A leucine in a loop just beyond a β-strand marks this site on a bacterial transcription regulator, an AsnC/Lrp ligand binding domain-containing protein. The binder is an 87-residue miniprotein. All structures and binding outcomes here are computed predictions, not experimental measurements.

Target sequence: MLPAMDALLKLLRENAALSTVDLAGMLELSEDEIREKIRQAQADGDILGYQAILSDEANGVNAMQAVIEVKLTPERGGGFDRLAERISKYNEVKSCYLMSGGYDVLVIIDGNSLHEVASFVAEKLATIQGVTSTATHFLLKRYKENGVMIGGAEEVERLAVSP

Starting binder: SRERYLKLMRIYAQLSPFQQERFLRMLEQFLEYLEEHPPTEDDANLPKWTLSFIVGDDVVTFPLPATPEEWKEIKEVLREVIEEMKR

That leucine is the target's Leu140, which with Met64, Leu114 and Phe138 forms a nonpolar patch. The binder lays its second helix across the patch and pairs its first strand with the target strand bearing Thr136 and Phe138. Residues discussed here belong to the binder up to number 55, and to the target from 56 onward. Each variant is compared with the parent, the best design so far.

Leu15Ile + Arg25Leu + Phe53Lys is strongly disfavored by the calculation, which finds no reliable bound arrangement. Leu15, in a loop, and Arg25, on the second helix, only graze the target, whereas the strand residue Phe53 rests against Leu114, Phe138 and Leu140. A charge among these nonpolar groups is the likeliest cause, though it is not tested alone.

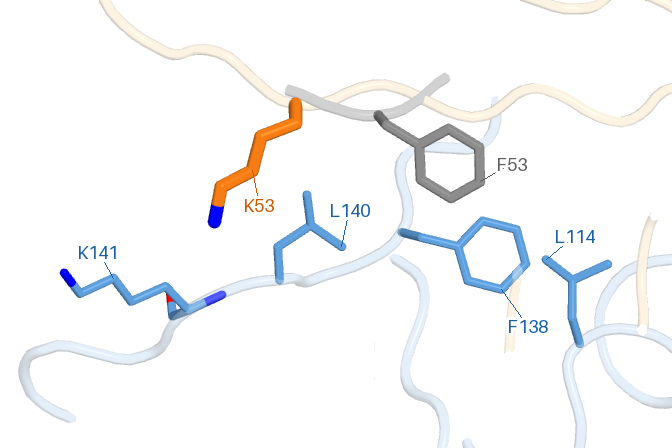
Phe53Lys, with the variant overlaid on the parent's pose, near Leu114, Phe138 and Leu140; the old side chain is gray, the new one orange and the target's residues blue. These views use one predicted model apiece and draw its polar contacts as dashes; the text goes by what most predictions agree on, which may be fewer bonds.

With Ile54Thr, predicted binding is improved. On the binder's strand, isoleucine lies against His137, while threonine only brushes His137 and Leu140. Threonine keeps the β-branching that suits strands and is more polar, but the contacts do not explain the gain. This variant becomes the parent.

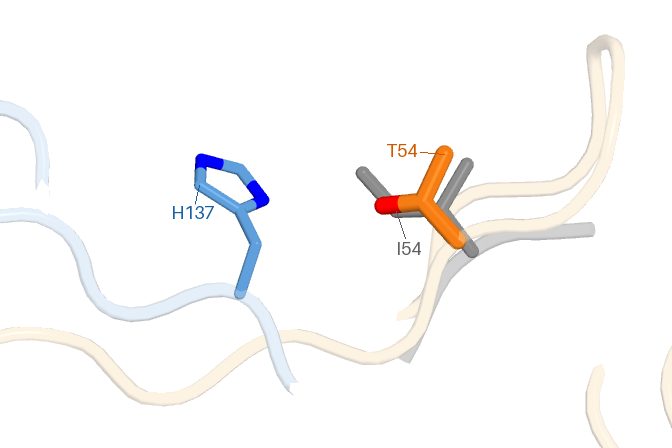
Ile54Thr beside the target's His137.

Phe18Met + Phe30Leu + Glu36Arg is predicted to be severely damaging, and no dependable complex emerges. All lie on the second helix: in the parent, Phe18 covers Asp56, Glu57, Gly60 and Val61, Phe30 meets Leu114, and Glu36 skims His115. Losing the broad aromatic faces may matter, but cannot be separated from the charge reversal.

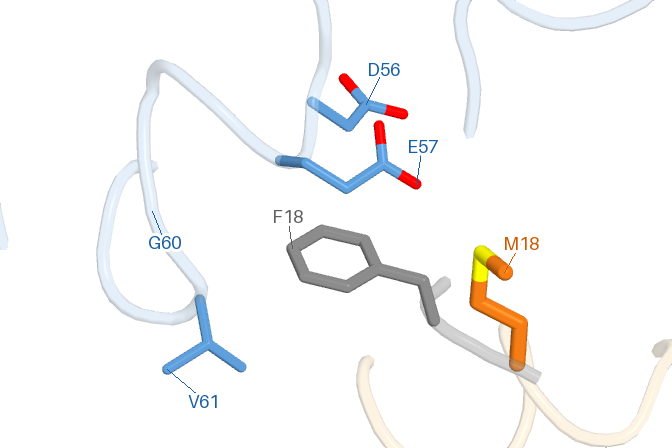
Phe18Met with the target's Asp56, Glu57, Gly60 and Val61.

Predicted binding is reduced for Phe18Leu + Arg22Gln + Met26Leu, whose placement is uncertain. The parent's Arg22, on the same helix, forms a salt bridge with Asp56, leans on Val61 and hydrogen-bonds to the Leu140 backbone. Glutamine has neither its charge nor its reach. The Phe18 ring and the Met26 side chain, which touches Met64 and Leu140, are replaced too, so the cause stays open.

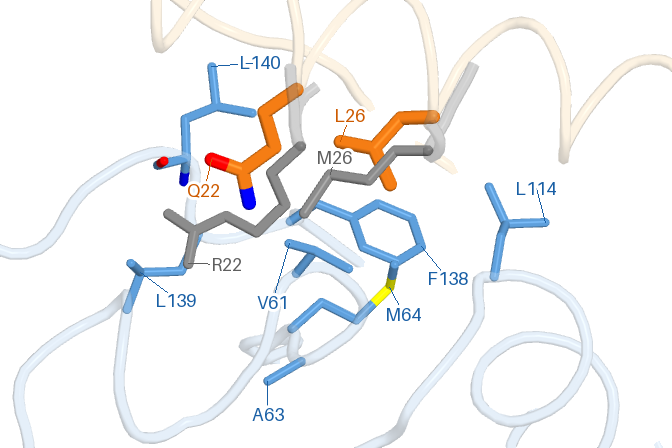
Met26Leu and Arg22Gln near the target's Val61, Met64, Leu114 and Leu140.

The calculation strongly favors Gln19Glu + Met26Ala. Gln19 hydrogen-bonds to Asp56 and lies against Lys141; glutamate gives up that hydrogen bond and forms a salt bridge with the lysine. Ala26 keeps Met64, leaves Leu140 and meets Leu114 and Phe138, suggesting that a small side chain lets the helix settle closer.

Elsewhere, Ile11 in the first helix reaches Leu140 as Phe53 leaves it, Gln29 replaces Arg25 in bonding to Asn62, and Leu51 shifts from Phe138 to Thr136. Either substitution could drive the gain, and both are carried forward.

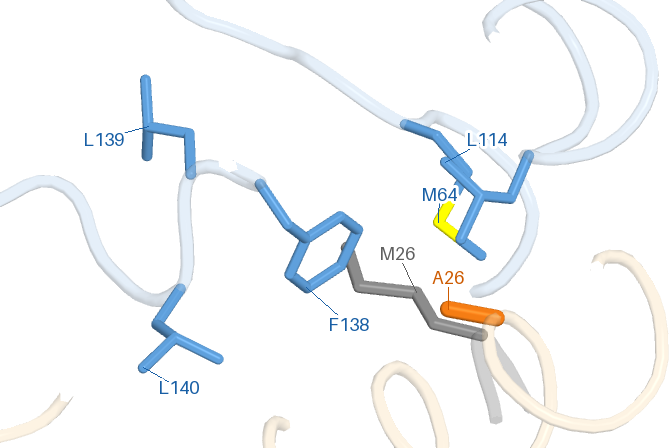
Met26Ala among the target's Met64, Leu114, Phe138 and Leu140.

Arg25Ser + Ser52Phe sharply reduces predicted binding. Ser25 trades arginine's contact with Val61 for a hydrogen bond to Asn62. Phe52 keeps the strand's backbone bonds to Thr136 and Phe138 and adds packing on Ala135, Thr136 and His137. However, Ile11 loses Leu140, and Arg22 loses Met64 and its Asp56 salt bridge while gaining the Ala63 backbone. The local additions may come at the expense of the wider fit.

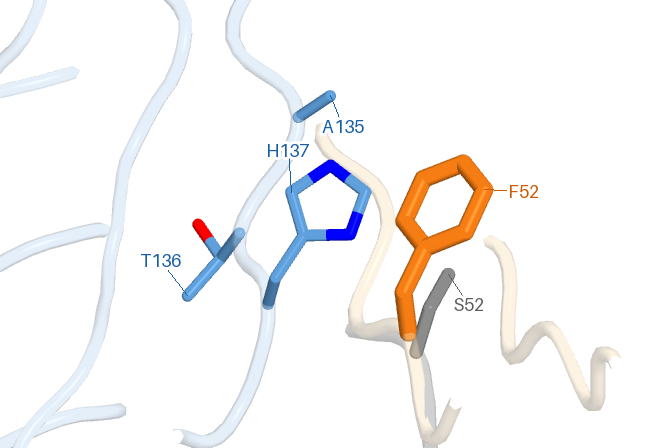
Ser52Phe alongside the target's Ala135, Thr136 and His137.

Ile11Met + Phe18Arg is heavily disfavored, with no convincing docked model. Ile11 had rested on Leu140, and Phe18 on the stretch from Asp56 to Val61. Arginine might seem a match for the acids there, but it may be a poor cover for Gly60 and Val61. Methionine's part is unresolved.

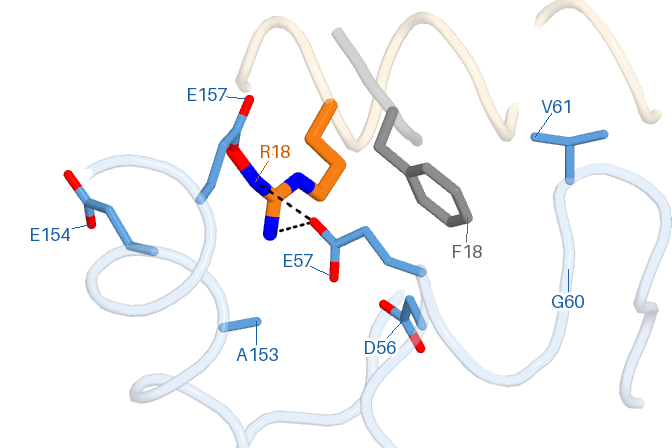
Phe18Arg near the target's Asp56, Glu57, Gly60 and Val61.

Gln29Tyr is predicted to be highly damaging and leaves the binding mode undefined. From the second helix, glutamine lies against Ser113 and Leu114 and hydrogen-bonds to Asn62 and the Leu114 backbone. Tyrosine is probably too long to fit here and offer the same bonds.

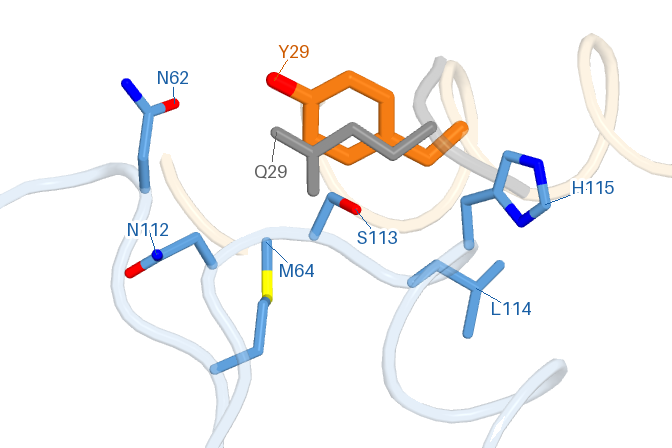
Gln29Tyr with the target's Asn62, Ser113 and Leu114.

For Arg22Gln + Pro47Met, predicted binding is greatly reduced, and the model settles on no trustworthy complex. The arginine that links Asp56, Val61, Met64 and the Leu140 backbone is again removed. So is the rigid proline that sits on Ala126 and Thr127 in the loop before the binder's strand. Either loss could be responsible.

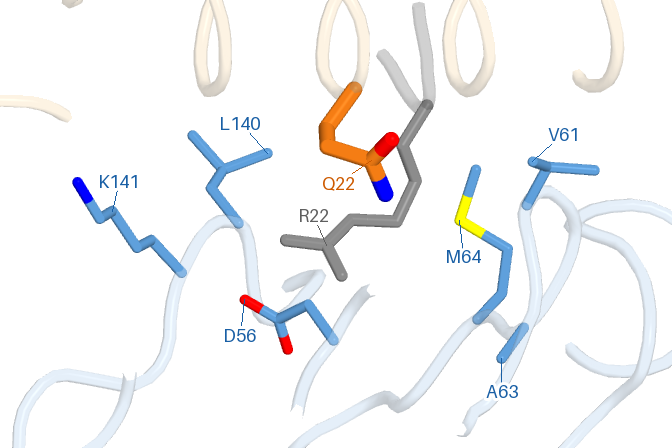
Arg22Gln near the target's Asp56, Val61, Met64 and Leu140.

Phe18Leu + Arg22His + Glu32Ser is strongly disfavored and cannot be placed with confidence. Leucine offers less flat surface than Phe18, histidine is too short to imitate Arg22, and serine may fall short of His115, which Glu32 touches from the second helix. Their separate costs are unknown.

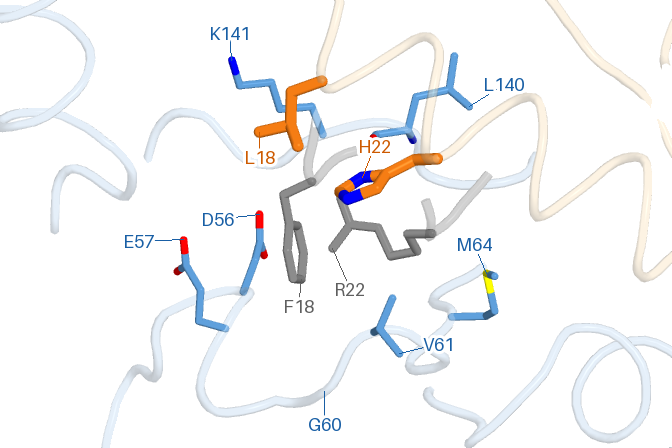
Arg22His and Phe18Leu beside the target's Asp56, Glu57, Val61 and Leu140.

A large drop in predicted binding follows Phe18Asn + Tyr33Asn, again without a credible bound structure. Phe18 covers Gly60 and Val61 at one end of the helix, and Tyr33 covers His115 and Ala118 toward the other. Small polar amides probably cannot replace that aromatic packing.

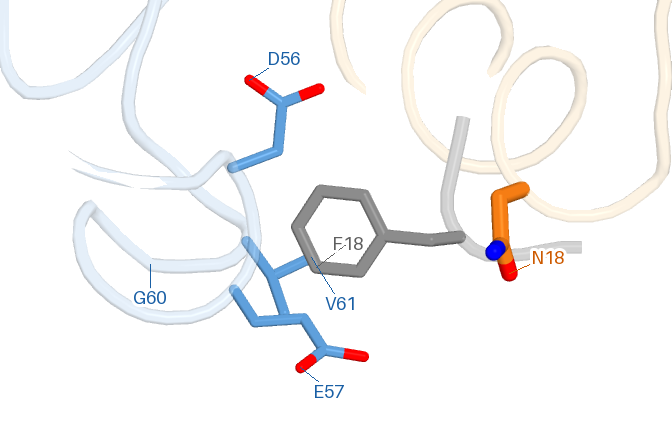
Phe18Asn facing the target's Asp56, Glu57, Gly60 and Val61.

Gln29His + Thr54Ile + Val55Leu is predicted to be advantageous. His29 keeps glutamine's hydrogen bonds and its packing on Ser113 and Leu114, and now also packs against Asn62, Met64 and His115. Unlike tyrosine, this compact ring seems to combine fit with suitable bonding atoms. The restored Ile54 makes only glancing contact, and Leu55 meets Leu140 as valine did.

Arg22 exchanges its Asp56 salt bridge for bonds to the backbones of Ala63 and Leu139, so that ion pair appears dispensable. Glu32 eases away from His115, and Trp49 from Thr136. His29 is a plausible but unproven source of the gain, and all three substitutions enter the parent.

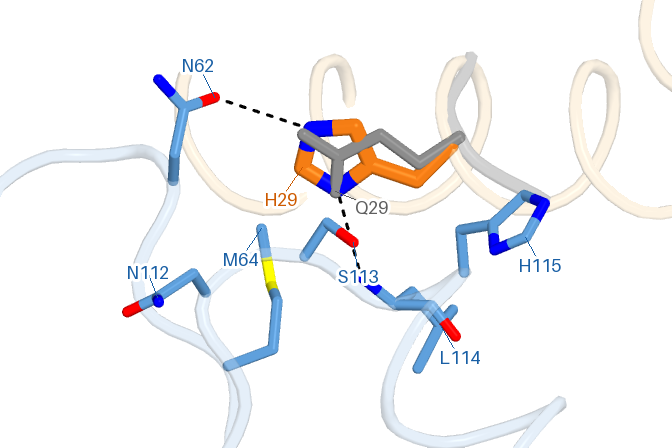
Gln29His among the target's Asn62, Met64, Ser113, Leu114 and His115.

The calculation strongly disfavors Ile11Leu + Phe18Asn. Leu11 hardly reaches Leu140, and Asn18 holds no lasting contact where phenylalanine covered Asp56, Glu57 and Val61. Arg22 also loses Met64 and the Leu139 backbone, and Phe23 loses Leu140. The pair apparently loosens this whole end of the interface.

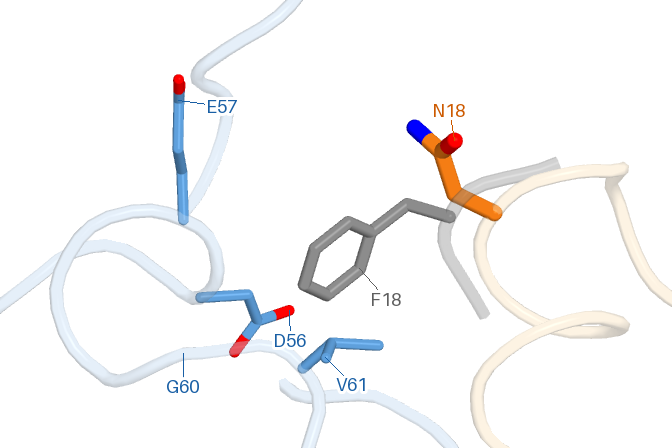
Phe18Asn with the target's Asp56, Glu57, Gly60 and Val61.

Glu19Leu + Arg22Asn + Ile54Val is predicted to be very damaging, yielding no reliable complex. In this parent, Glu19 touches Lys141 without a salt bridge and sits near the like-charged Asp56, while Ile54 is peripheral. The likelier loss is Arg22, since asparagine is too short to span the backbones of Ala63, Leu139 and Leu140, although that effect is not isolated.

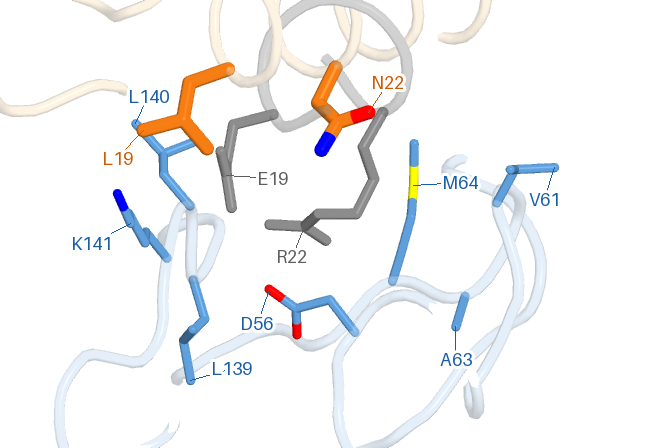
Arg22Asn and Glu19Leu near the target's Asp56, Ala63, Leu139, Leu140 and Lys141.

With Phe23Tyr + Phe30Tyr + Glu32Tyr, all on the second helix, predicted binding is much reduced. Tyr23 keeps Phe138 and Leu140, Tyr30 grazes Leu114 as before, Tyr32 presses more firmly on His115, and Trp49 regains Thr136. These contacts do not account for the result; hydroxyl groups in nonpolar surroundings are one possible cost.

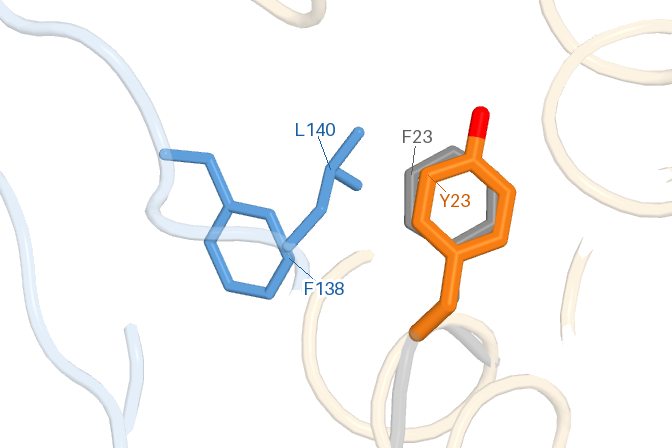
Phe23Tyr against the target's Phe138 and Leu140.

Tyr33Met is strongly disfavored by the calculation. Methionine still touches His115 and Ala118, but His29 loses Met64, and Arg22 loses its backbone bonds to Ala63 and Leu139. The rigid tyrosine ring may therefore position the helix for contacts several turns away.

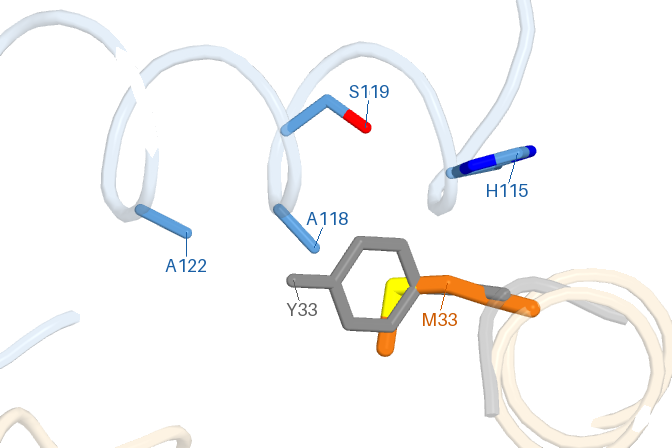
Tyr33Met beside the target's His115 and Ala118.

The best design overall is Gln19Glu + Met26Ala + Gln29His + Val55Leu, with position 54 back at isoleucine. Its predicted binding is greatly improved over the start, and its interface is modelled with confidence.

Final binder: SRERYLKLMRIYAQLSPFEQERFLRALEHFLEYLEEHPPTEDDANLPKWTLSFILGDDVVTFPLPATPEEWKEIKEVLREVIEEMKR

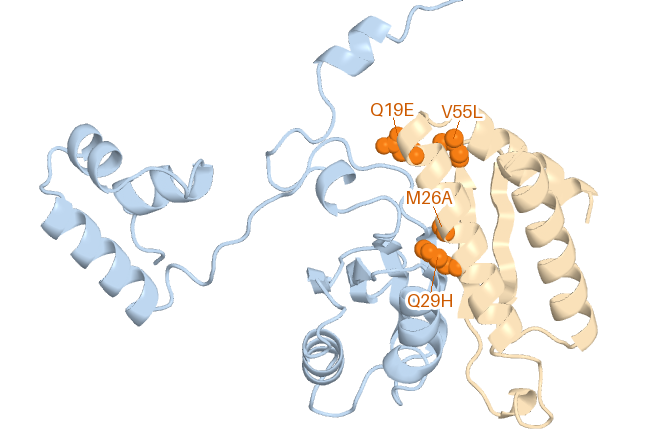
The whole final complex, with the target pale blue, the binder pale orange and the side chains that differ from the start as orange spheres.

The predictions favor a binder that pairs its strand with Thr136 and Phe138 through Thr50 and Ser52, with Pro47 and Trp49 against the target's nearby helix and loop. Nonpolar side chains at 11, 23, 53 and 55 cover the patch around Leu140, Phe138 and Leu114. Along the helix, the preferred set is phenylalanine at 18, a long, hydrogen-bonding arginine at 22, a compact polar residue such as histidine at 29, and tyrosine at 33. Alanine at 26 and glutamate at 19 are favored as a pair.

The clearest things to avoid, each tested alone, are tyrosine at 29 and methionine at 33. Every variant replacing Phe18 or Arg22 is also disfavored, though always with other substitutions present. The same caveat applies to a charge at 53, a bulky ring at 52 and added hydroxyls at 23 and 30.